The target is a YhcG N-terminal domain-containing protein from Chromatiaceae.

Target sequence: MSEPNDLNDAPDRLLGELRGMITDAREQLAQTANAALTMLYWNLGSRLHREILGEKRAEYGTQIVAAVGRQLSGWLGSAFSEENLWRMIQFAEAFSSKPRRLTRR

Starting minibinder: MSKLEKEIEKLKELGKKLEESDDPKEKKKLKKKIKKQLKKVIKEKYKQGKIDPEWEQFLYAQVKKAEKKEGEEQEDKFISFIKYVINL

Predicted structure:
């Protein structure tokens, strides 16, 4: 025969374990989504940066980003505006695996 | 000095202190202060129109991620992120 007090004491440990499992799983999903978005933006920025560096004229590089931004934002939404593509290029440059020290601007 | 410029200068000073510190306990405290200051700078840049809501939320997610691991490579990445936010 089980007693009510045993059932009450057992649920505290069980509830703690289940809460931990649920919160860990939710955090892992959020981290996975963030990691995917980080890699996407880095890869988009890196690829665009390489395209721009291949051009002999800076004005053409700017036109490329503007044209790509118009098309991608039209297809896929405002997250891929020209302005955000430039922020992605900056992001890829900042995380090119080269260590950097803080300096005043 | 504008509000954004003041918040950026505070962030720069904290980042410099982190780079100069050799004490792991001091580094942990500095990283917590820098996380709070990063959020202030990100919010102010959004208010000033320097970033849109999509980029604001992306940056907040990066701040949240930054405190989970330690090590010299992770600290270098954290410093790079500070600089990125400042320069947006």
């Amino acid at each position: 025969m089980s007693e009510p007090n045993d059932l009450n004491d057992a649920p505290d440990r069980l509830l703690g374990e289940l809460r931990g499992m649920i919160t860990d799983a939710r955090e892992q999903l959020a981290q996975t989504a963030n990691a995917a978005l980080t890699m996407l933006y880095w890869n988009l920025g890196s690829r665009l940066h390489r395209e721009i560096l291949g051009e002999k004229r800076a004005e053409y590089g700017t036109q490329i980003v503007a044209a790509v931004g118009r098309q991608l934002s039209g297809w896929l939404g405002s997250a891929f505006s020209e302005e955000n593509l430039w922020r992605m290029i900056q992001f890829a440059e900042a995380f090119s695996s080269k260590p950097r020290r803080l300096t005043r601007r | 000095m504008s509000k954004l410029e003041k918040e950026i200068e505070k962030l720069k000073e904290l980042g410099k202190k982190l780079e100069e510190s050799d004490d792991p306990k001091e580094k942990k405290k500095l990283k917590k202060k820098i996380k709070k200051q990063l959020k202030k700078v990100i919010k102010e840049k959004y208010k000033q129109g320097k970033i849109d809501p999509e980029w604001e939320q992306f940056l907040y997610a990066q701040v949240k991620k930054a405190e989970k691991k330690e090590g010299e490579e992770q600290e270098d990445k954290f410093i790079s992120f500070i600089k990125y936010v400042i320069n947006l």

Every structure and every verdict on binding here is computed, not measured.

## Round 1: Position 65

What does K65→E do in the binder's third helix?

The modelled interface improves, and this variant becomes the incumbent, the best design so far. K65 only grazes target N34 and T38, and E65 makes no lasting contact, so contacts do not explain the gain.

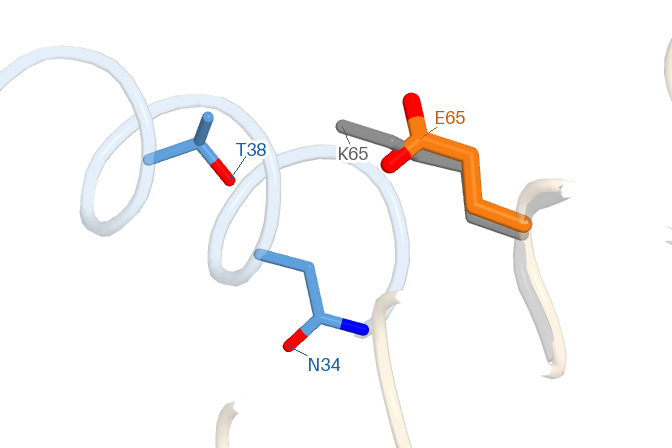
K65→E near target N34 and T38, with the old side chain gray, the new one orange and target residues blue. Dashes in these pictures mark polar contacts in a single prediction; the text counts only contacts that most of the models share.

## Round 2: Methionines and a glycine

How does the binder fare with I51→M/D76→G/L88→M?

It is far less likely to bind, by the model, and the incumbent stays. Binder loop residues I51 and L88 both rest against target R87; M88 still does, but M51 hardly reaches it. Looser packing may contribute, as may a helix-weakening glycine at noncontacting position 76.

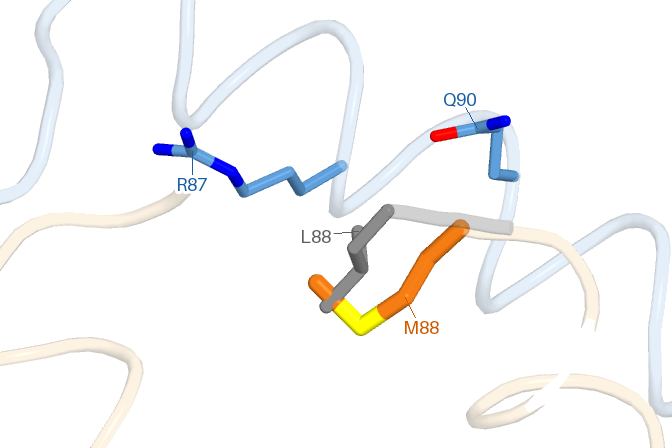
L88→M beside target R87 and Q90.

## Round 3: A longer acid

Does the extra methylene of D52→E matter?

Yes: the modelled interface deteriorates sharply, and the mutation is dropped. Binder D52 hydrogen-bonds from a loop to target N84, whereas the variant cannot be placed reliably. Since charge is conserved, side-chain length probably matters here.

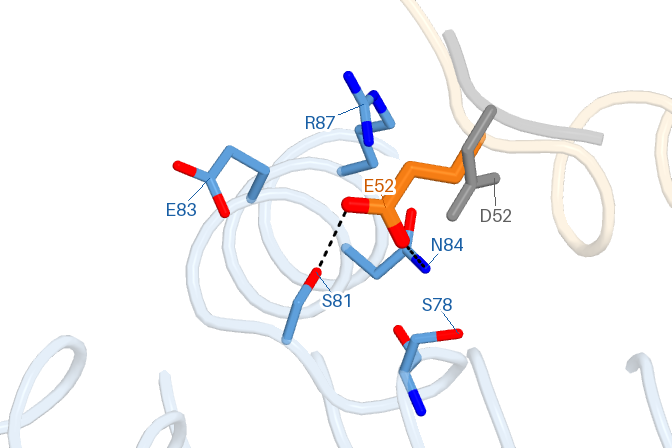
D52→E among target S81, E83, N84 and R87.

## Round 4: Moving aromatics

What follows from W55→Q/D76→W/Y84→L?

Predicted binding becomes far less likely, so the incumbent stands. Binder W55 lies against target Y41, R87 and M88. Binder Y84 meets target Q90, F91 and A94 and hydrogen-bonds to the R87 backbone, while binder D76 has no steady partner. The variant has no dependable docking, plausibly because two large contacting rings are gone.

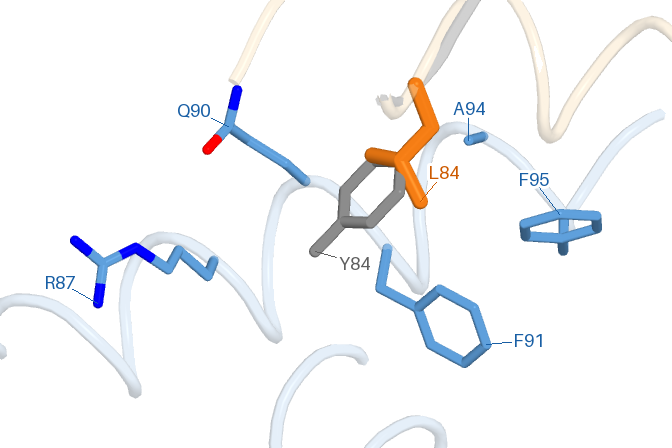
Y84→L laid onto the earlier pose, with target R87, Q90, F91 and A94.

## Round 5: Positions 58, 68 and 76

Where does F58→L/K68→Y/D76→E leave the binder?

Its modelled interface is much worse, and the set is discarded. In the incumbent, F58 nestles among target L37, T38, Y41 and F91, and binder K68 forms a salt bridge with target E27. Leucine may underfill that patch and tyrosine cannot pair charges, but the variant's placement is too uncertain to tell.

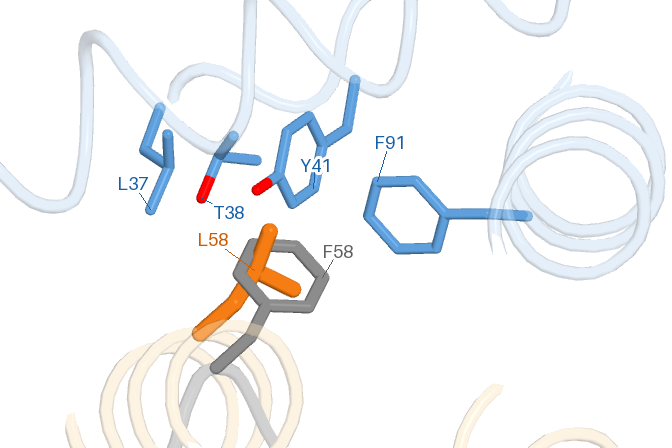
F58→L with target L37, T38, Y41 and F91.

## Round 6: Arginine and threonine

What comes of the conservative pair K68→R/S80→T?

By the model, binding becomes more likely, giving a new incumbent. Binder position 68 trades its salt bridge with target E27 for packing against target Q31. Binder T80 keeps serine's contact with target F95 and adds A94, perhaps through its extra methyl group. Meanwhile binder F81 loses target F95, and binder Y84 loses target A94. Neither mutation can be credited alone.

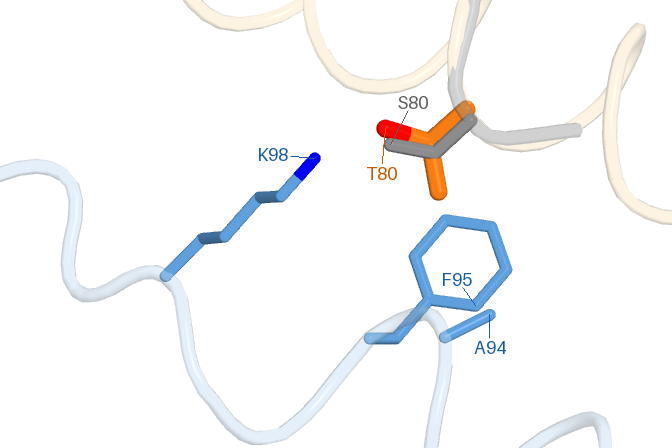
S80→T beside target A94, F95 and K98.

## Round 7: The second helix

Does K35→A make a difference?

The modelled interface holds about level, and the mutation is not kept. Neither side chain steadily touches the target. Binder R68 loses its contact with target Q31, suggesting that this contact is dispensable.

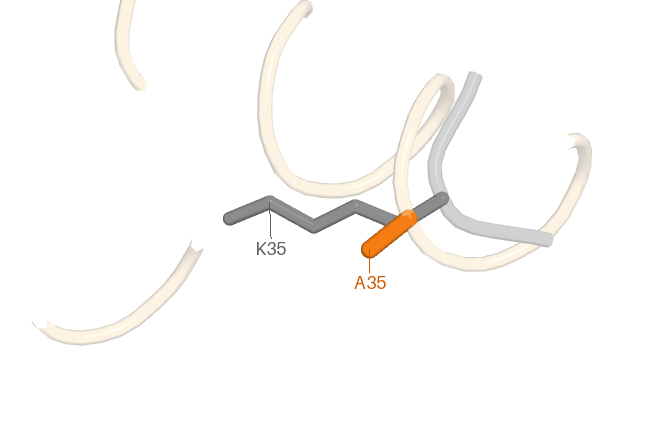
K35→A, with no target residue close enough to draw.

## Round 8: Along the fourth helix

How does the model respond to K77→E/N87→S?

Predicted binding is essentially unchanged, so the incumbent remains. Before and after, binder position 77 merely brushes target F95 and binder position 87 skims target Q90, so there seems little to lose.

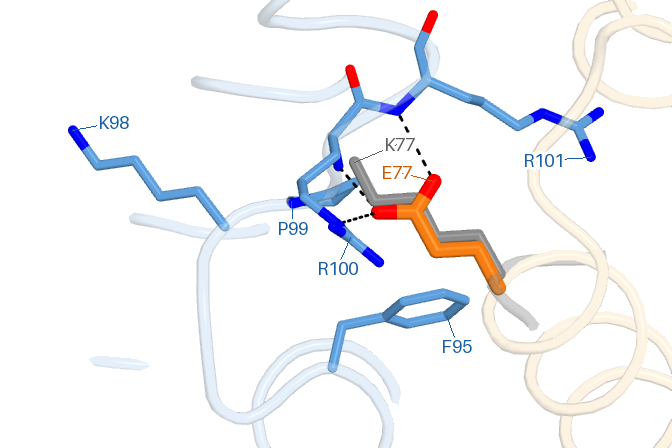
K77→E near target F95, K98, R100 and R101.

## Round 9: Acid to amide

What happens when E19→Q removes a charge?

The binder is about as likely to bind, by the model, and E19 stays. Neither residue has a steady target partner in this background. Binder F81 regains target F95, without evident benefit.

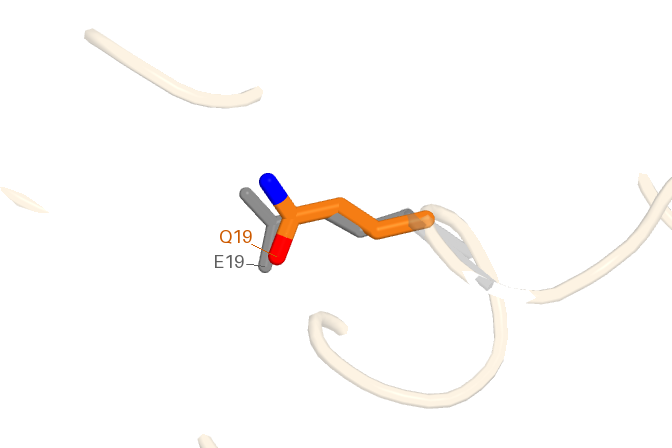
E19→Q, with no target residue within drawing range.

## Round 10: Aliphatic replacements

What is the effect of F58→L/E65→A/T80→V?

The modelled interface deteriorates greatly, and none is retained. The variant lacks a reliable placement. In the incumbent, E65 only skirts target Q31 and N34, while binder T80 meets target A94 and F95. Both sets containing F58→L fare badly, which implicates the ring's packing around target Y41 and F91 without isolating it.

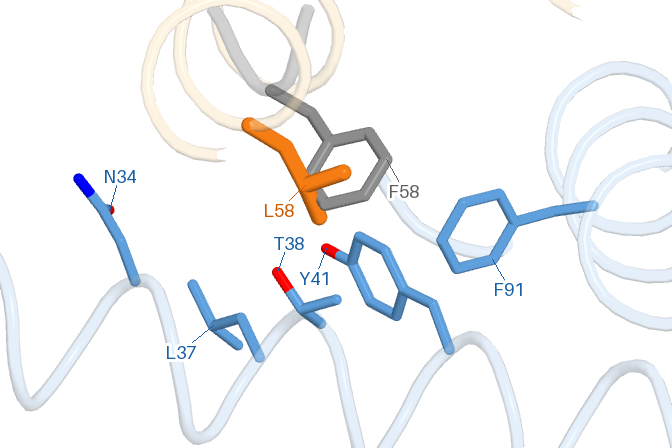
F58→L facing target L37, T38, Y41 and F91.

## Round 11: Different rings

How does E7→Y/W55→F/Y84→F compare with the incumbent?

It is far less likely to bind, by the model, and is set aside. Binder F55 keeps target Y41, N84 and R87 but loses tryptophan's reach to M88. Binder F84 gains target A94 but, lacking a hydroxyl, forfeits the hydrogen bond to the target R87 backbone. Either loss could be responsible. Binder position 7 stays off the interface, and E65 gains packing against target N34.

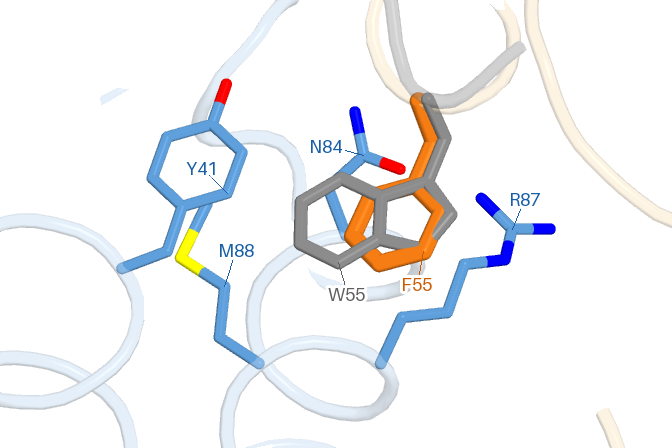
W55→F among target Y41, N84, R87 and M88.

## Round 12: Larger side chains

What does K12→R/A61→I/K77→Y bring?

The modelled interface improves, and all three enter the incumbent. Binder Y77 lies against target F95, which lysine only brushed; binder I61 keeps alanine's contact with target N34; position 12 has no steady partner. Binder Q62, E65 and Y84 gain packing with target F91, N34 and A94 respectively, while binder K64 loses its salt bridge to target E27. Broader packing plausibly explains the shared gain.

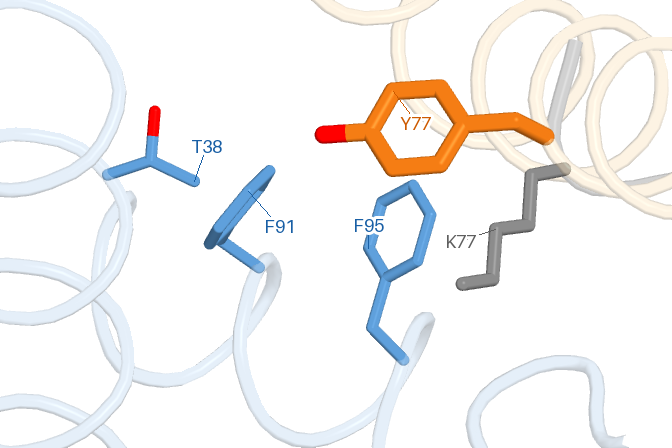
K77→Y with target T38, F91 and F95.

## Round 13: Smaller side chains

How does the design respond to D52→S/W55→V/Y77→M?

Its predicted chance of binding falls steeply, leaving the incumbent in place. No trustworthy complex emerges. Likely costs include binder D52's hydrogen bond to target N84, binder W55's broad contact around target Y41, and binder Y77's ring against target F95.

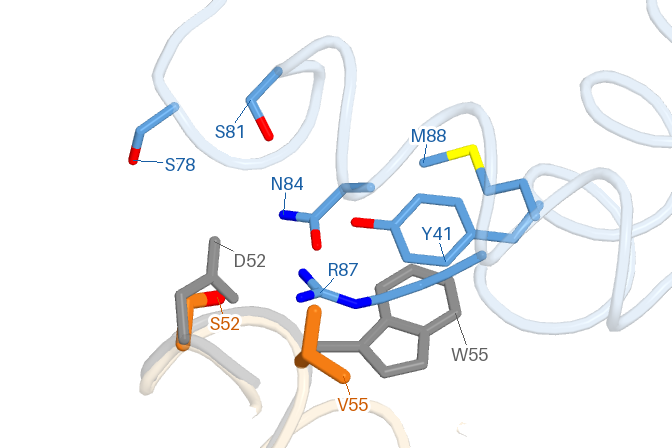
W55→V and D52→S laid onto the earlier pose, near target Y41, N84, R87 and M88.

## Round 14: Positions 64, 68 and 73

What changes with K64→I/R68→K/E73→M?

The modelled interface is about as good as before, and the incumbent carries on. Binder K68 only grazes target Q31, where arginine packed. Binder position 64 touches target N34 lightly either way, and 73 has no steady contact, so these sites appear peripheral.

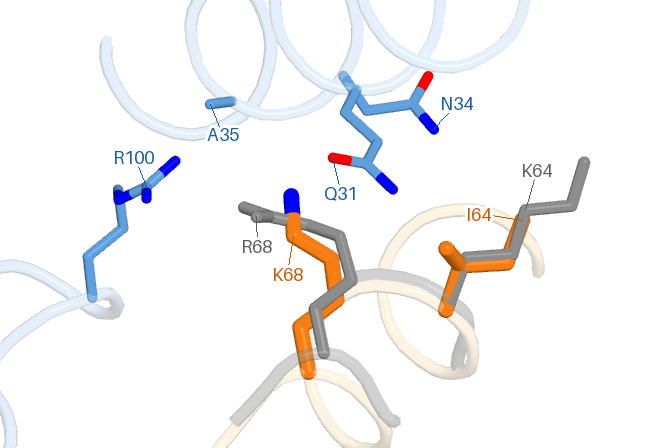
R68→K and K64→I near target Q31, N34 and A35.

## Round 15: Polar replacements

What results from I51→Q/I61→H/F81→E?

Binding becomes much less likely in the model, and the set is rejected. The incumbent's I51, I61 and F81 press against target R87, N34 and F95 respectively; the variant's position is uncertain. Polar groups may suit this packing poorly, especially a carboxylate beside phenylalanine.

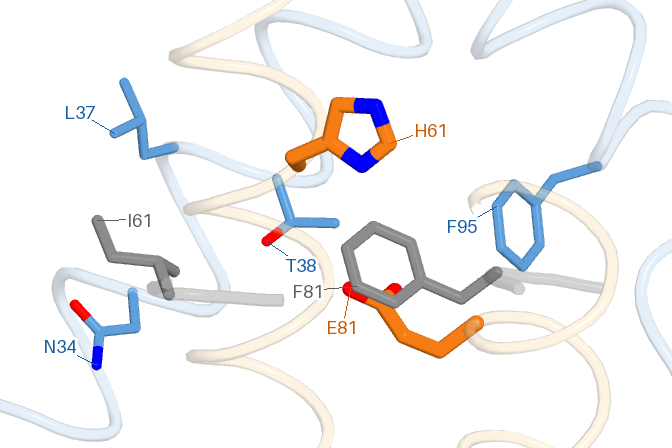
I61→H and F81→E laid onto the earlier pose, with target N34, T38 and F95.

## Round 16: Position 65 again

Does E65→N shift the prediction?

Hardly: the modelled interface is comparable, so E65 stays. Binder N65 exchanges packing against target N34 for a hydrogen bond to target T38, and binder R68 gains one to target Q31. New hydrogen bonds need not bring a net gain, and negative charge seems unnecessary here.

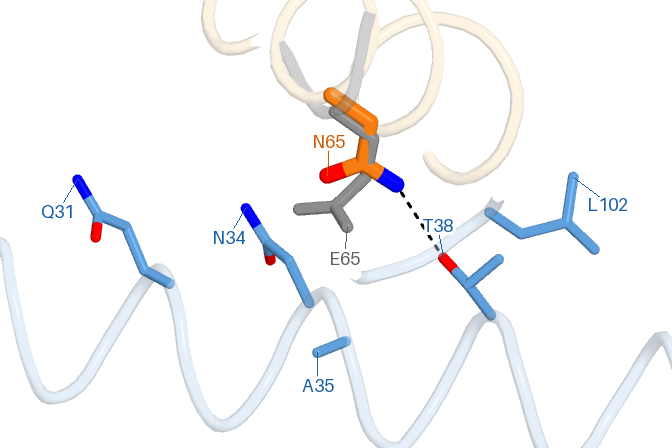
E65→N beside target Q31, N34 and T38.

## Round 17: Positions 52, 58 and 76

How does D52→E/F58→H/D76→N turn out?

The modelled interface deteriorates severely, and the incumbent holds. Binder E52 keeps the hydrogen bond to target N84 but sits near the like charge of target E83, a possible explanation for round 3 too. Binder H58, smaller and more polar than phenylalanine, retains target T38, Y41 and F91 but loses L37. Binder W55 and E65 also lose target N84 and N34 respectively, while position 76 remains out of contact.

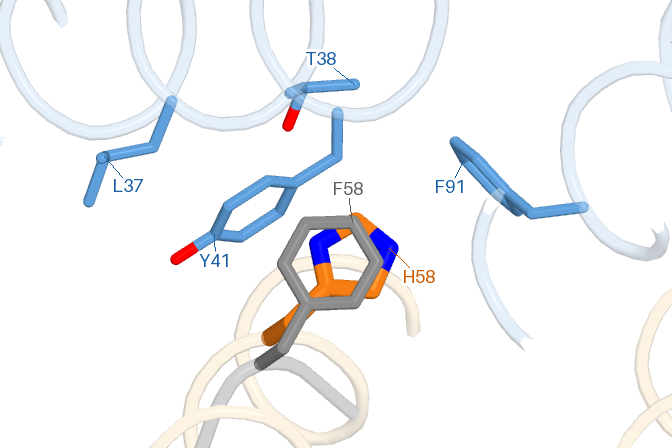
F58→H among target L37, T38, Y41 and F91.

## What the target wants

The best design carries K12→R/A61→I/K65→E/K68→R/K77→Y/S80→T and is far more likely to bind than the start, by the model.

Final sequence: MSKLEKEIEKLRELGKKLEESDDPKEKKKLKKKIKKQLKKVIKEKYKQGKIDPEWEQFLYIQVKEAERKEGEEQEDYFITFIKYVINL

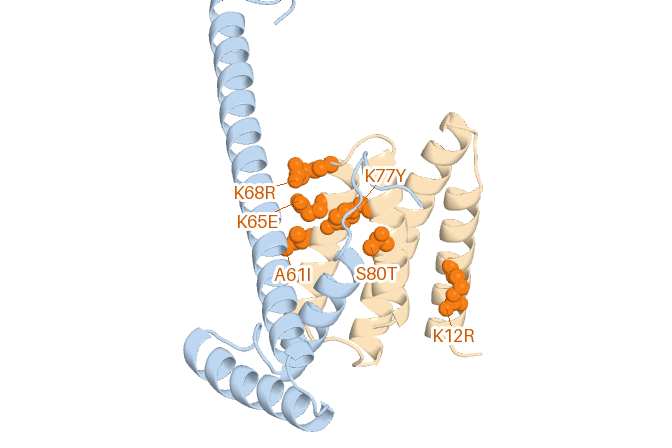
The final complex, with the target pale blue, the binder pale orange and side chains that differ from the start as orange spheres.

The predictions favor an aromatic core on the binder: W55 against target Y41, N84, R87 and M88; F58 against target L37, T38, Y41 and F91; and Y84 against target Q90, F91 and A94, with a hydrogen bond to the R87 backbone. That evidence comes from combined mutations, whereas the preference for binder D52 over glutamate, beside target N84, is tested alone.

Around this core, they favor nonpolar packing: binder I51 on target R87, binder I61 on target N34, and binder Y77, T80 and F81 around target F95. Binder position 65 does similarly with glutamate or asparagine, and less well with lysine. By the model, the changes to avoid are shrinking the core rings, removing Y84's hydroxyl, lengthening the acid at 52 and making the packing residues polar.